Substitutions in a nanobody designed against holo-[acyl-carrier-protein] synthase

The target was holo-[acyl-carrier-protein] synthase from Polaromonas sp.

Target sequence: MIYGVGTDICDVRRIRASLERHGERLAQKILSEAELATWKERSERWPDRGVRYLATRFSAKEAFSKAIGLGMRMPMTWRHCEISKAASGKPEIVLHGPLKDWFETRQLSVHVSVTDENEYAASFCVVEKNDF

Starting nanobody, numbered sequentially along the chain: QVQLQESGGGLVQAGGSLRLSCAASGTDFRLDTMGWYRQAPGKEREFVATIFSSGSANYADSVKGRFTISRDNAKNTVYLQMNSLKPEDTAVYYCAVSDVLSGGERYWGQGTQVTVSS

Predicted structure:
Amino acid sequence: MIYGVGTDICDVRRIRASLERHGERLAQKILSEAELATWKERSERWPDRGVRYLATRFSAKEAFSKAIGLGMRMPMTWRHCEISKAASGKPEIVLHGPLKDWFETRQLSVHVSVTDENEYAASFCVVEKNDF
Amino acid sequence: QVQLQESGGGLVQAGGSLRLSCAASGTDFRLDTMGWYRQAPGKEREFVATIFSSGSANYADSVKGRFTISRDNAKNTVYLQMNSLKPEDTAVYYCAVSDVLSGGERYWGQGTQVTVSS
Repeated sequence: MIYGVGTDICDVRRIRASLERHGERLAQKILSEAELATWKERSERWPDRGVRYLATRFSAKEAFSKAIGLGMRMPMTWRHCEISKAASGKPEIVLHGPLKDWFETRQLSVHVSVTDENEYAASFCVVEKNDF
Repeated sequence: QVQLQESGGGLVQAGGSLRLSCAASGTDFRLDTMGWYRQAPGKEREFVATIFSSGSANYADSVKGRFTISRDNAKNTVYLQMNSLKPEDTAVYYCAVSDVLSGGERYWGQGTQVTVSS
């Protein structure tokens, strides 16, 4: 059964401007440790791809927060909502800490799709409730 | 440092309207999620409304259809339009922000009193 859906469109130029103002601190506050390592590697090789990486993760995490209905209420936090890739290259959400506990206690599962084109990153998130 | 300043509270008769404002500083407002909470005497602070950076919003069931949250990114301001007010809406209304630069930490304003007389 569908628990919730969320979508988000993020203007990459907003992320670029914020990175220019705040530097790496912005990425450190949005990204998990694993995501931050990837962001640093991409930013060193291709600065524009680093900006896009951050924008896609911001978009995906906002779409997720909308889908679960918490917004930025606890236990929803940026660092605990990690966007990873499966071996197939499919994006997936890996939850950590209190957010993971909250999500699993409610017997929820999640699917995410992430894309970027031109000046925008877009994400779509579907959360299902499992009837065990 | 994050600062939130609420305004627009006051006394209004039941069925009336008020518009609350909250000016934010010390944040990258365009990336932040903003919200309104309220606390009546002797009760716990309760959720009223949230607005995401995208402009989409969520509401508590008790205010759906009567209250509207909005944001003006140019003015770093979030609003709460409250229509069809009831005596049970009487509370101190607090603005809140989930600040991206602090890792999603939530900050509060000082609050503004809304009193709805019967």

All structures and binding outcomes here were computed, and none was measured.

With L31I, S53N and R106D, the first candidate was predicted to rank far below its parent, the starting design. In the parent, L31 of CDR1 rested on target F58, S53 of CDR2 hydrogen-bonded to target E62, and R106 of CDR3 grazed target R73. The candidate could not be placed reliably, and no single substitution could be blamed.

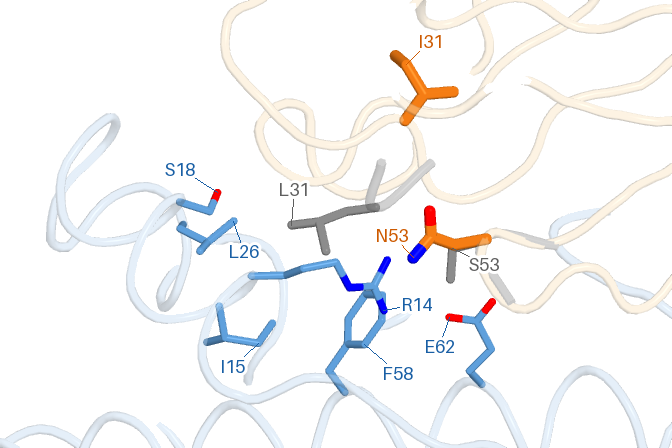
L31I and S53N on the parent's pose near target F58 and E62, with old side chains gray, new ones orange and target residues blue. Only one of the repeated predictions is pictured each time, with dashes for its possible hydrogen bonds; the text follows the consensus of the predictions, so the two can differ.

Were L101A adopted, the model indicated, the target would be held more weakly. In CDR3, L101 had lain against the target's helical H22 and L26 and made a backbone hydrogen bond to R25. Alanine gave no dependable pose, probably because a methyl group could not cover that surface.

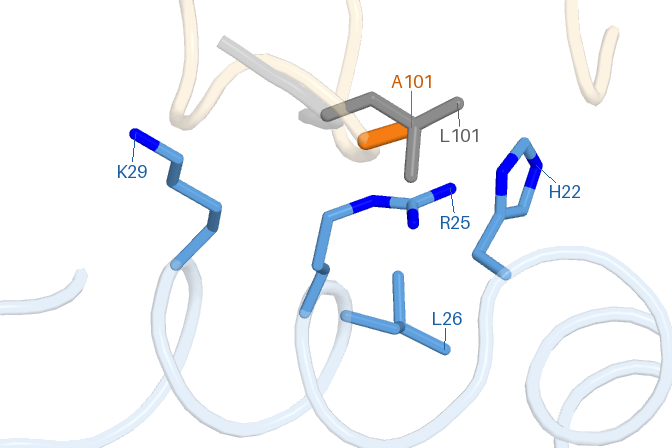
L101A beside target H22, R25, L26 and K29.

In this model, S98D and G103R, both in CDR3, appeared to leave the binder far worse at binding. S98 had touched target M72, and G103 had skirted target K29 and W78. No clear pose emerged. An acid beside methionine, or a bulky cation beside lysine, may have been unwelcome.

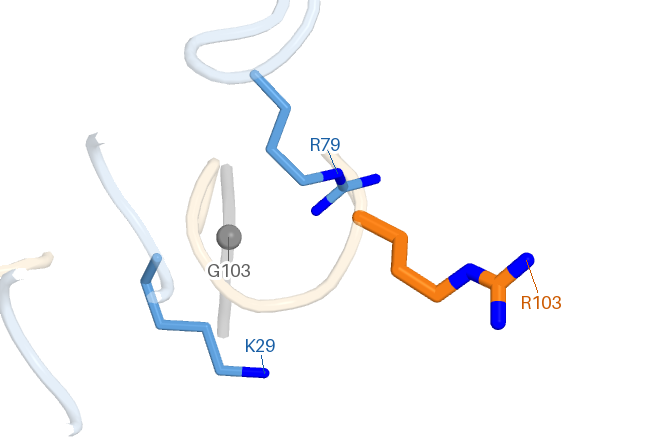
G103R on the parent's pose near target K29 and R79.

With D28T and S98G applied, predicted binding was reduced, and the pose became uncertain. D28 of CDR1 had formed a hydrogen bond to target S18 and a salt bridge to target R21. Threonine could not supply that charge, while glycine removed the side chain that had met target M72.

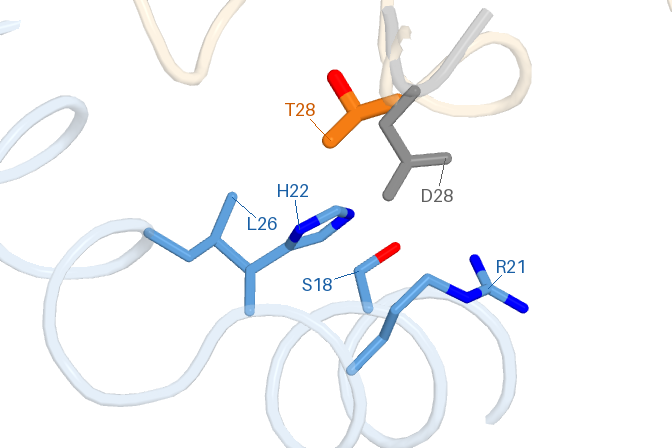
D28T beside target S18, R21, H22 and L26.

With L101M, the candidate was predicted to rank far above the parent, and it became the new parent. Methionine kept leucine's contacts with target H22 and L26 and lay along R25, although the backbone hydrogen bond was lost. Binder R30 and L31 also settled against target R14. A long, flexible, nonpolar chain seemed to follow this helical surface better than a branched one.

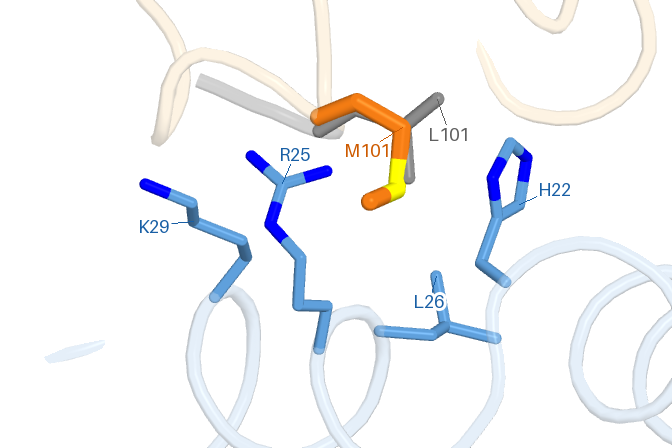
L101M beside target H22, R25, L26 and K29.

Were S54W, S56W and V100M adopted, the target was expected to be held far more weakly. Both CDR2 serines had hydrogen-bonded to target K66, and S54 also to D8, while V100 of CDR3 sat against target I30 and W78. No reliable pose remained. Two large rings may have crowded a polar site, so V100M could not be judged separately.

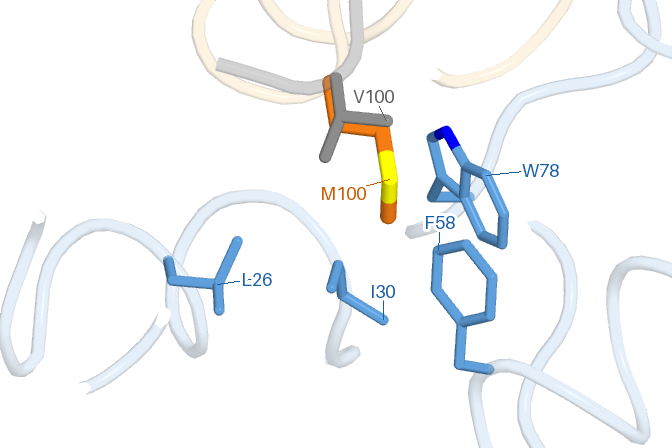
V100M on the parent's pose near target L26, I30, F58 and W78.

In this model, G104A and R106K in CDR3 appeared to make the binder worse. Position 104 traded a glancing contact with target W78 for others with M74 and T77. R106 had leaned on target R73 despite their like charges, whereas lysine only brushed M72. Elsewhere, binder L31 shifted from target R14 to I15 and M101 reached target K29, but D28 lost its salt bridge to R21, which may have outweighed the gains.

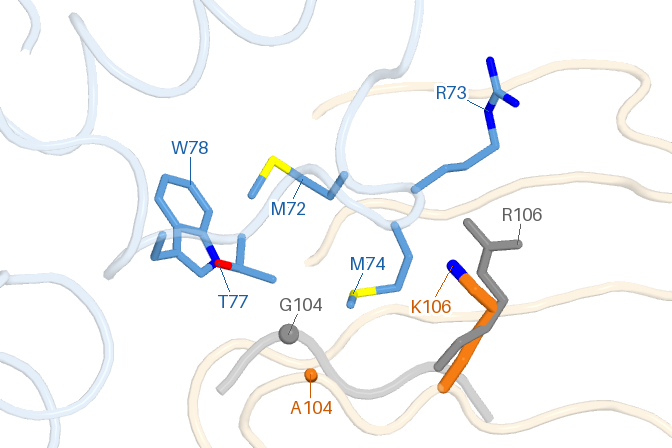
R106K and G104A near target M72, R73, M74, T77 and W78.

With L31V, G103V and G104A applied, modelled binding was greatly reduced, and no trustworthy pose was found. L31 had spanned target R14, S18 and F58, while the glycines lay at the edge of target W78. Valine may have been too short at 31, or replacing both glycines may have strained CDR3.

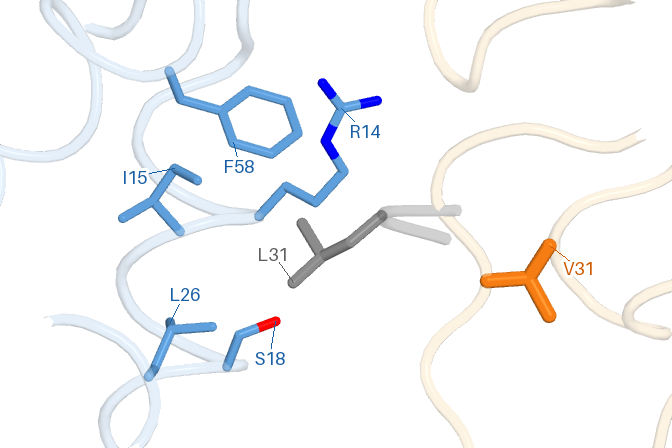
L31V on the parent's pose near target R14, I15, S18, L26 and F58.

With F52Y, S98K and V100L, the candidate was predicted to rank far above the parent, and all three were carried forward. In CDR2, tyrosine kept phenylalanine's contact with target K66 but not G71. Where S98 now only grazed target M72, lysine lay across M72 and W78 and hydrogen-bonded to the backbone of M76. Leucine added target L26 to valine's I30 and W78. Binder A96 and R106 also met M72 as T33 withdrew, and L31 moved from target R14 to I15. Fuller nonpolar packing was a plausible cause, though no substitution was tested alone.

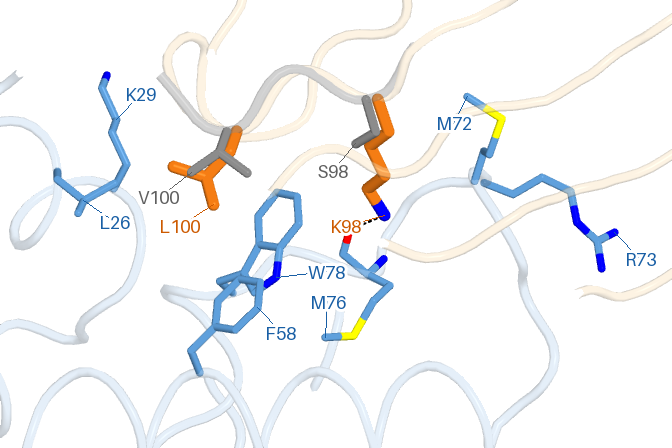
V100L and S98K near target L26, F58, M72, M76 and W78.

Were T33R and G35L adopted, the model suggested, the target would be held far more weakly. Both CDR1 residues had been at the fringe of target M72, with T33 also near E62. Arginine might have paired with that glutamate, but no settled pose appeared, perhaps because there was little room for larger side chains.

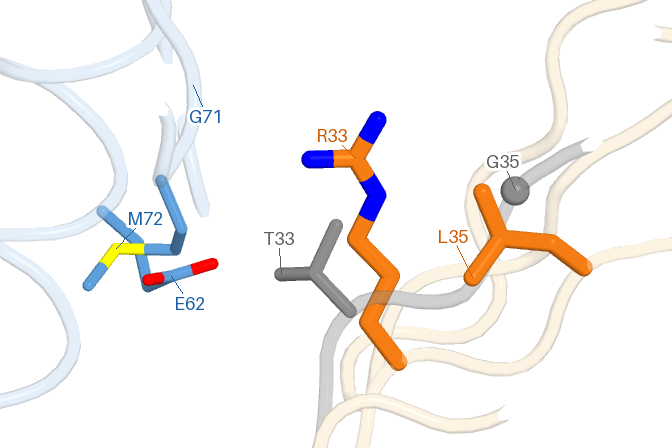
T33R and G35L near target E62, G71 and M72.

In this model, S53T and M101T appeared to leave the binder far worse, with no dependable pose. S53 had hydrogen-bonded to target E62 and made a backbone hydrogen bond to R14. M101 had covered target H22, R25 and L26. Threonine, like alanine earlier, was probably too short at 101, although S53T may have contributed.

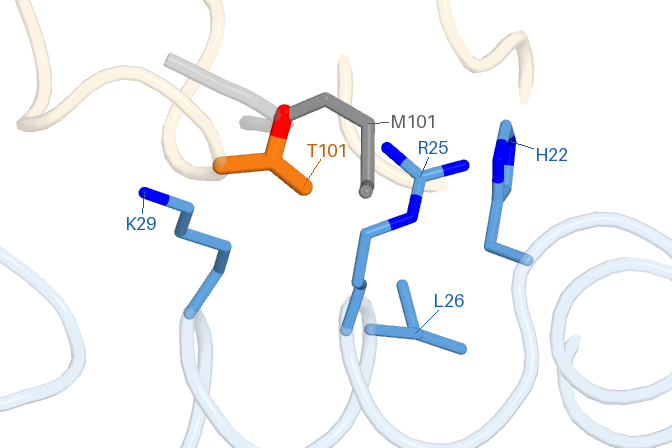
M101T on the parent's pose near target H22, R25, L26 and K29.

With K98V and R106M applied, predicted binding fell sharply. Valine still touched target M72 but lacked lysine's reach to W78 and the M76 backbone. Methionine at 106 gave up arginine's contact with M72. Although binder T33 regained M72, the rest of CDR1 loosened: D28 lost target S18, L31 lost I15 and F58, and R30 approached the like-charged R21.

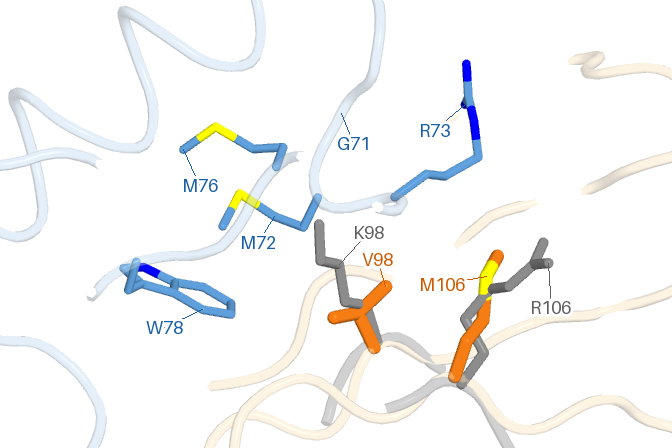
K98V and R106M near target M72, R73, M76 and W78.

With A96F and L100W in CDR3, the candidate was predicted to rank far below the parent. A96 had fitted against target M72, and L100 among target L26, I30 and W78. The candidate had no reliable pose, suggesting that at least one ring overfilled its site.

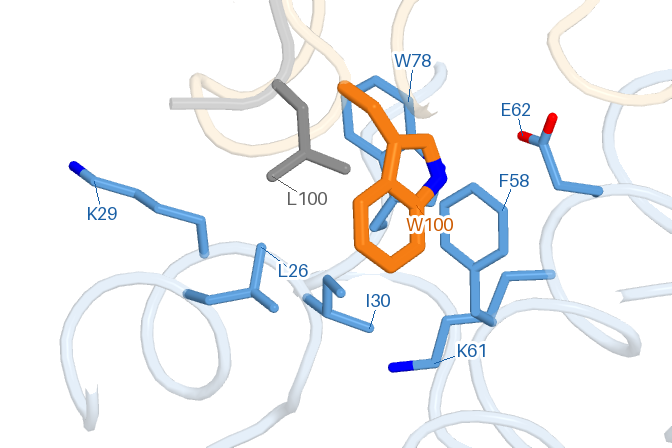
L100W on the parent's pose near target L26, I30, F58 and W78.

Were G35D, T50I and K98F adopted, the target was expected to be held far more weakly. G35 and T50, the latter in CDR2, had both brushed target M72; aspartate made no lasting contact, and isoleucine only skimmed G71. Phenylalanine, like valine, kept M72 but lost W78 and the M76 hydrogen bond. Binder Y52 and L100 gained contacts, but D28, R30 and L31 each lost one. Nonpolar bulk seemed a poor replacement for lysine, though the other substitutions clouded the comparison.

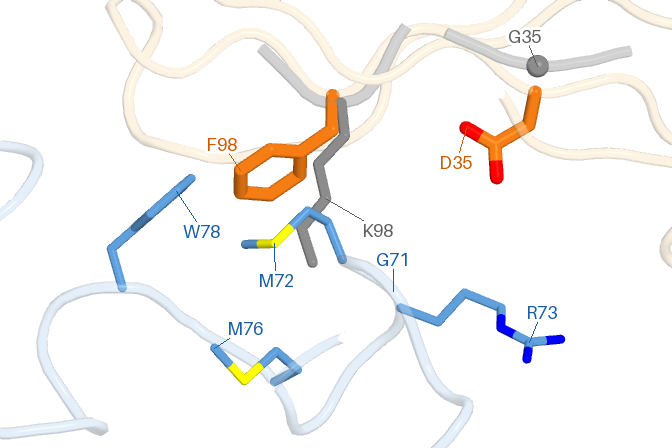
K98F and G35D near target G71, M72, M76 and W78.

In this model, D28E and S54D appeared to make the binder better, and both entered the parent. Glutamate preserved aspartate's contacts with target S18, R21 and H22. At 54, a hydrogen bond to target K66 became a salt bridge, joined by a hydrogen bond to the backbone of I9 in a target strand. Binder K98 also bonded to the M72 backbone. These gains presumably outweighed the nearby negative charge of target D8, though neither substitution was isolated.

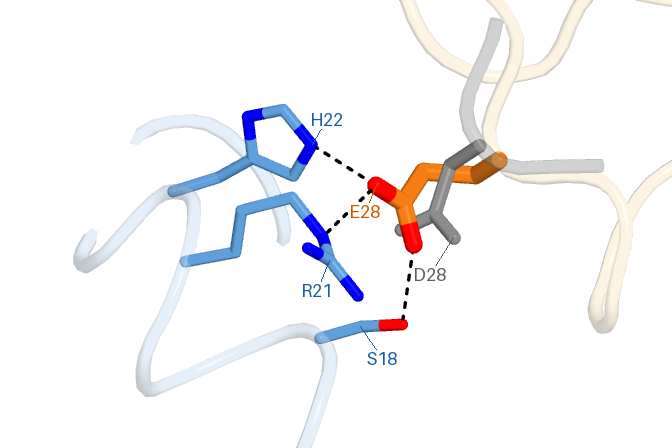
D28E beside target S18, R21 and H22.

With L31V, Y52Q and M101K applied, modelled binding was greatly reduced, and the pose was unresolved. L31 had contacted target I15 and F58, Y52 had rested on K66, and M101 had stretched across H22, R25, L26 and K29. Two of these side chains shrank, and the third brought positive charge to an already basic surface; any could have been responsible.

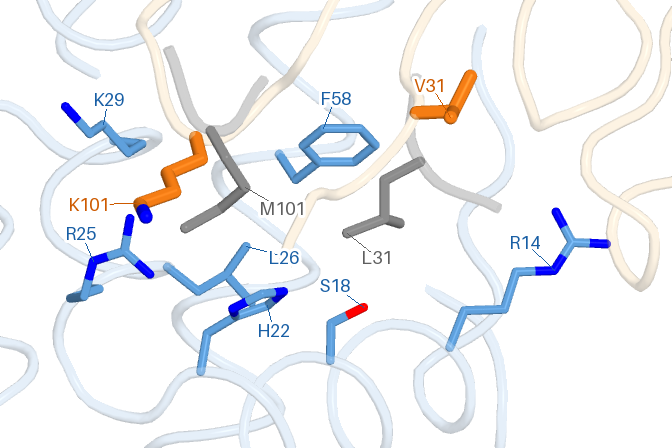
M101K and L31V on the parent's pose near target H22, R25, K29 and F58.

With G35S and D54E, the candidate was predicted to rank far below the parent. Serine lost glycine's faint contact with target M72. Glutamate kept the K66 salt bridge and remained near D8, but lost the I9 backbone bond. Binder Y52 gained target G71, while A96 and R106 left M72. Either the longer acid or the disturbance around M72 may have mattered.

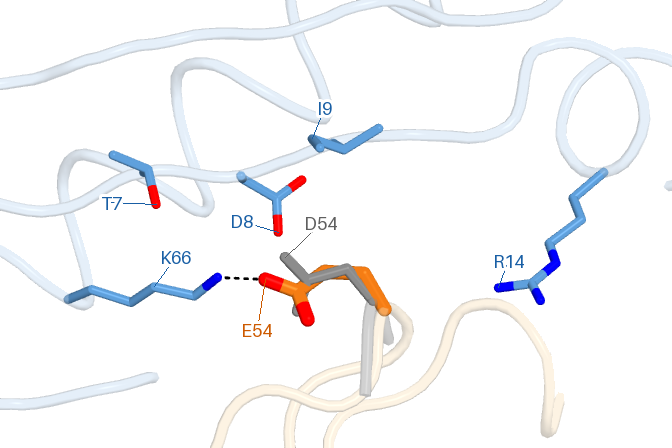
D54E near target D8, I9, R14 and K66.

The best design overall carried D28E, F52Y, S54D, S98K, V100L and L101M. It was predicted to bind far better than the starting nanobody, with a confidently modelled interface.

Final sequence: QVQLQESGGGLVQAGGSLRLSCAASGTEFRLDTMGWYRQAPGKEREFVATIYSDGSANYADSVKGRFTISRDNAKNTVYLQMNSLKPEDTAVYYCAVKDLMSGGERYWGQGTQVTVSS

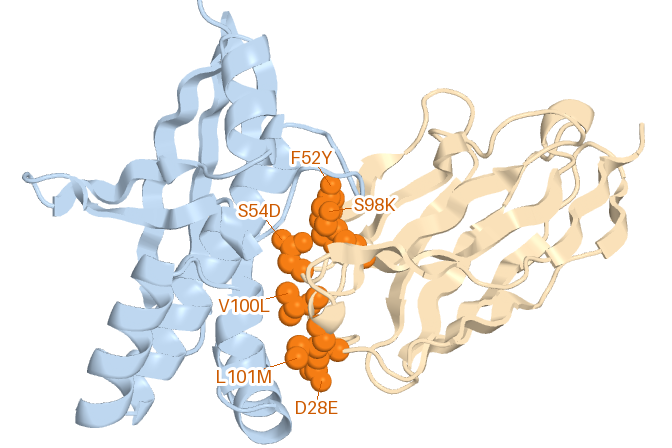
The final complex, with the target pale blue, the binder pale orange and side chains differing from the start as orange spheres.

Against this target, the predictions favored flexible or medium-sized nonpolar side chains on the helical surface: methionine at binder position 101 across target H22, R25, L26 and K29, leucine at 100 against L26, I30 and W78, and leucine at 31 against I15 and F58. Only the preference at 101 rested on single substitutions. At the target's M72 loop, they favored lysine at 98, whose chain covered M72 and W78 while it bonded to backbone, flanked by binder A96 and R106. The polar anchors were an acid at 28 for target R21, aspartate at 54 for K66 and the I9 backbone, tyrosine at 52 and serine at 56 beside K66, and serine at 53 near R14.

The predictions disfavored a short side chain at 101. They also disfavored combinations that removed the acid at 28, put β-branched residues at 31, replaced K98 or R106, added large rings at 54, 56, 96 or 100, or enlarged T33, G35, G103 or G104.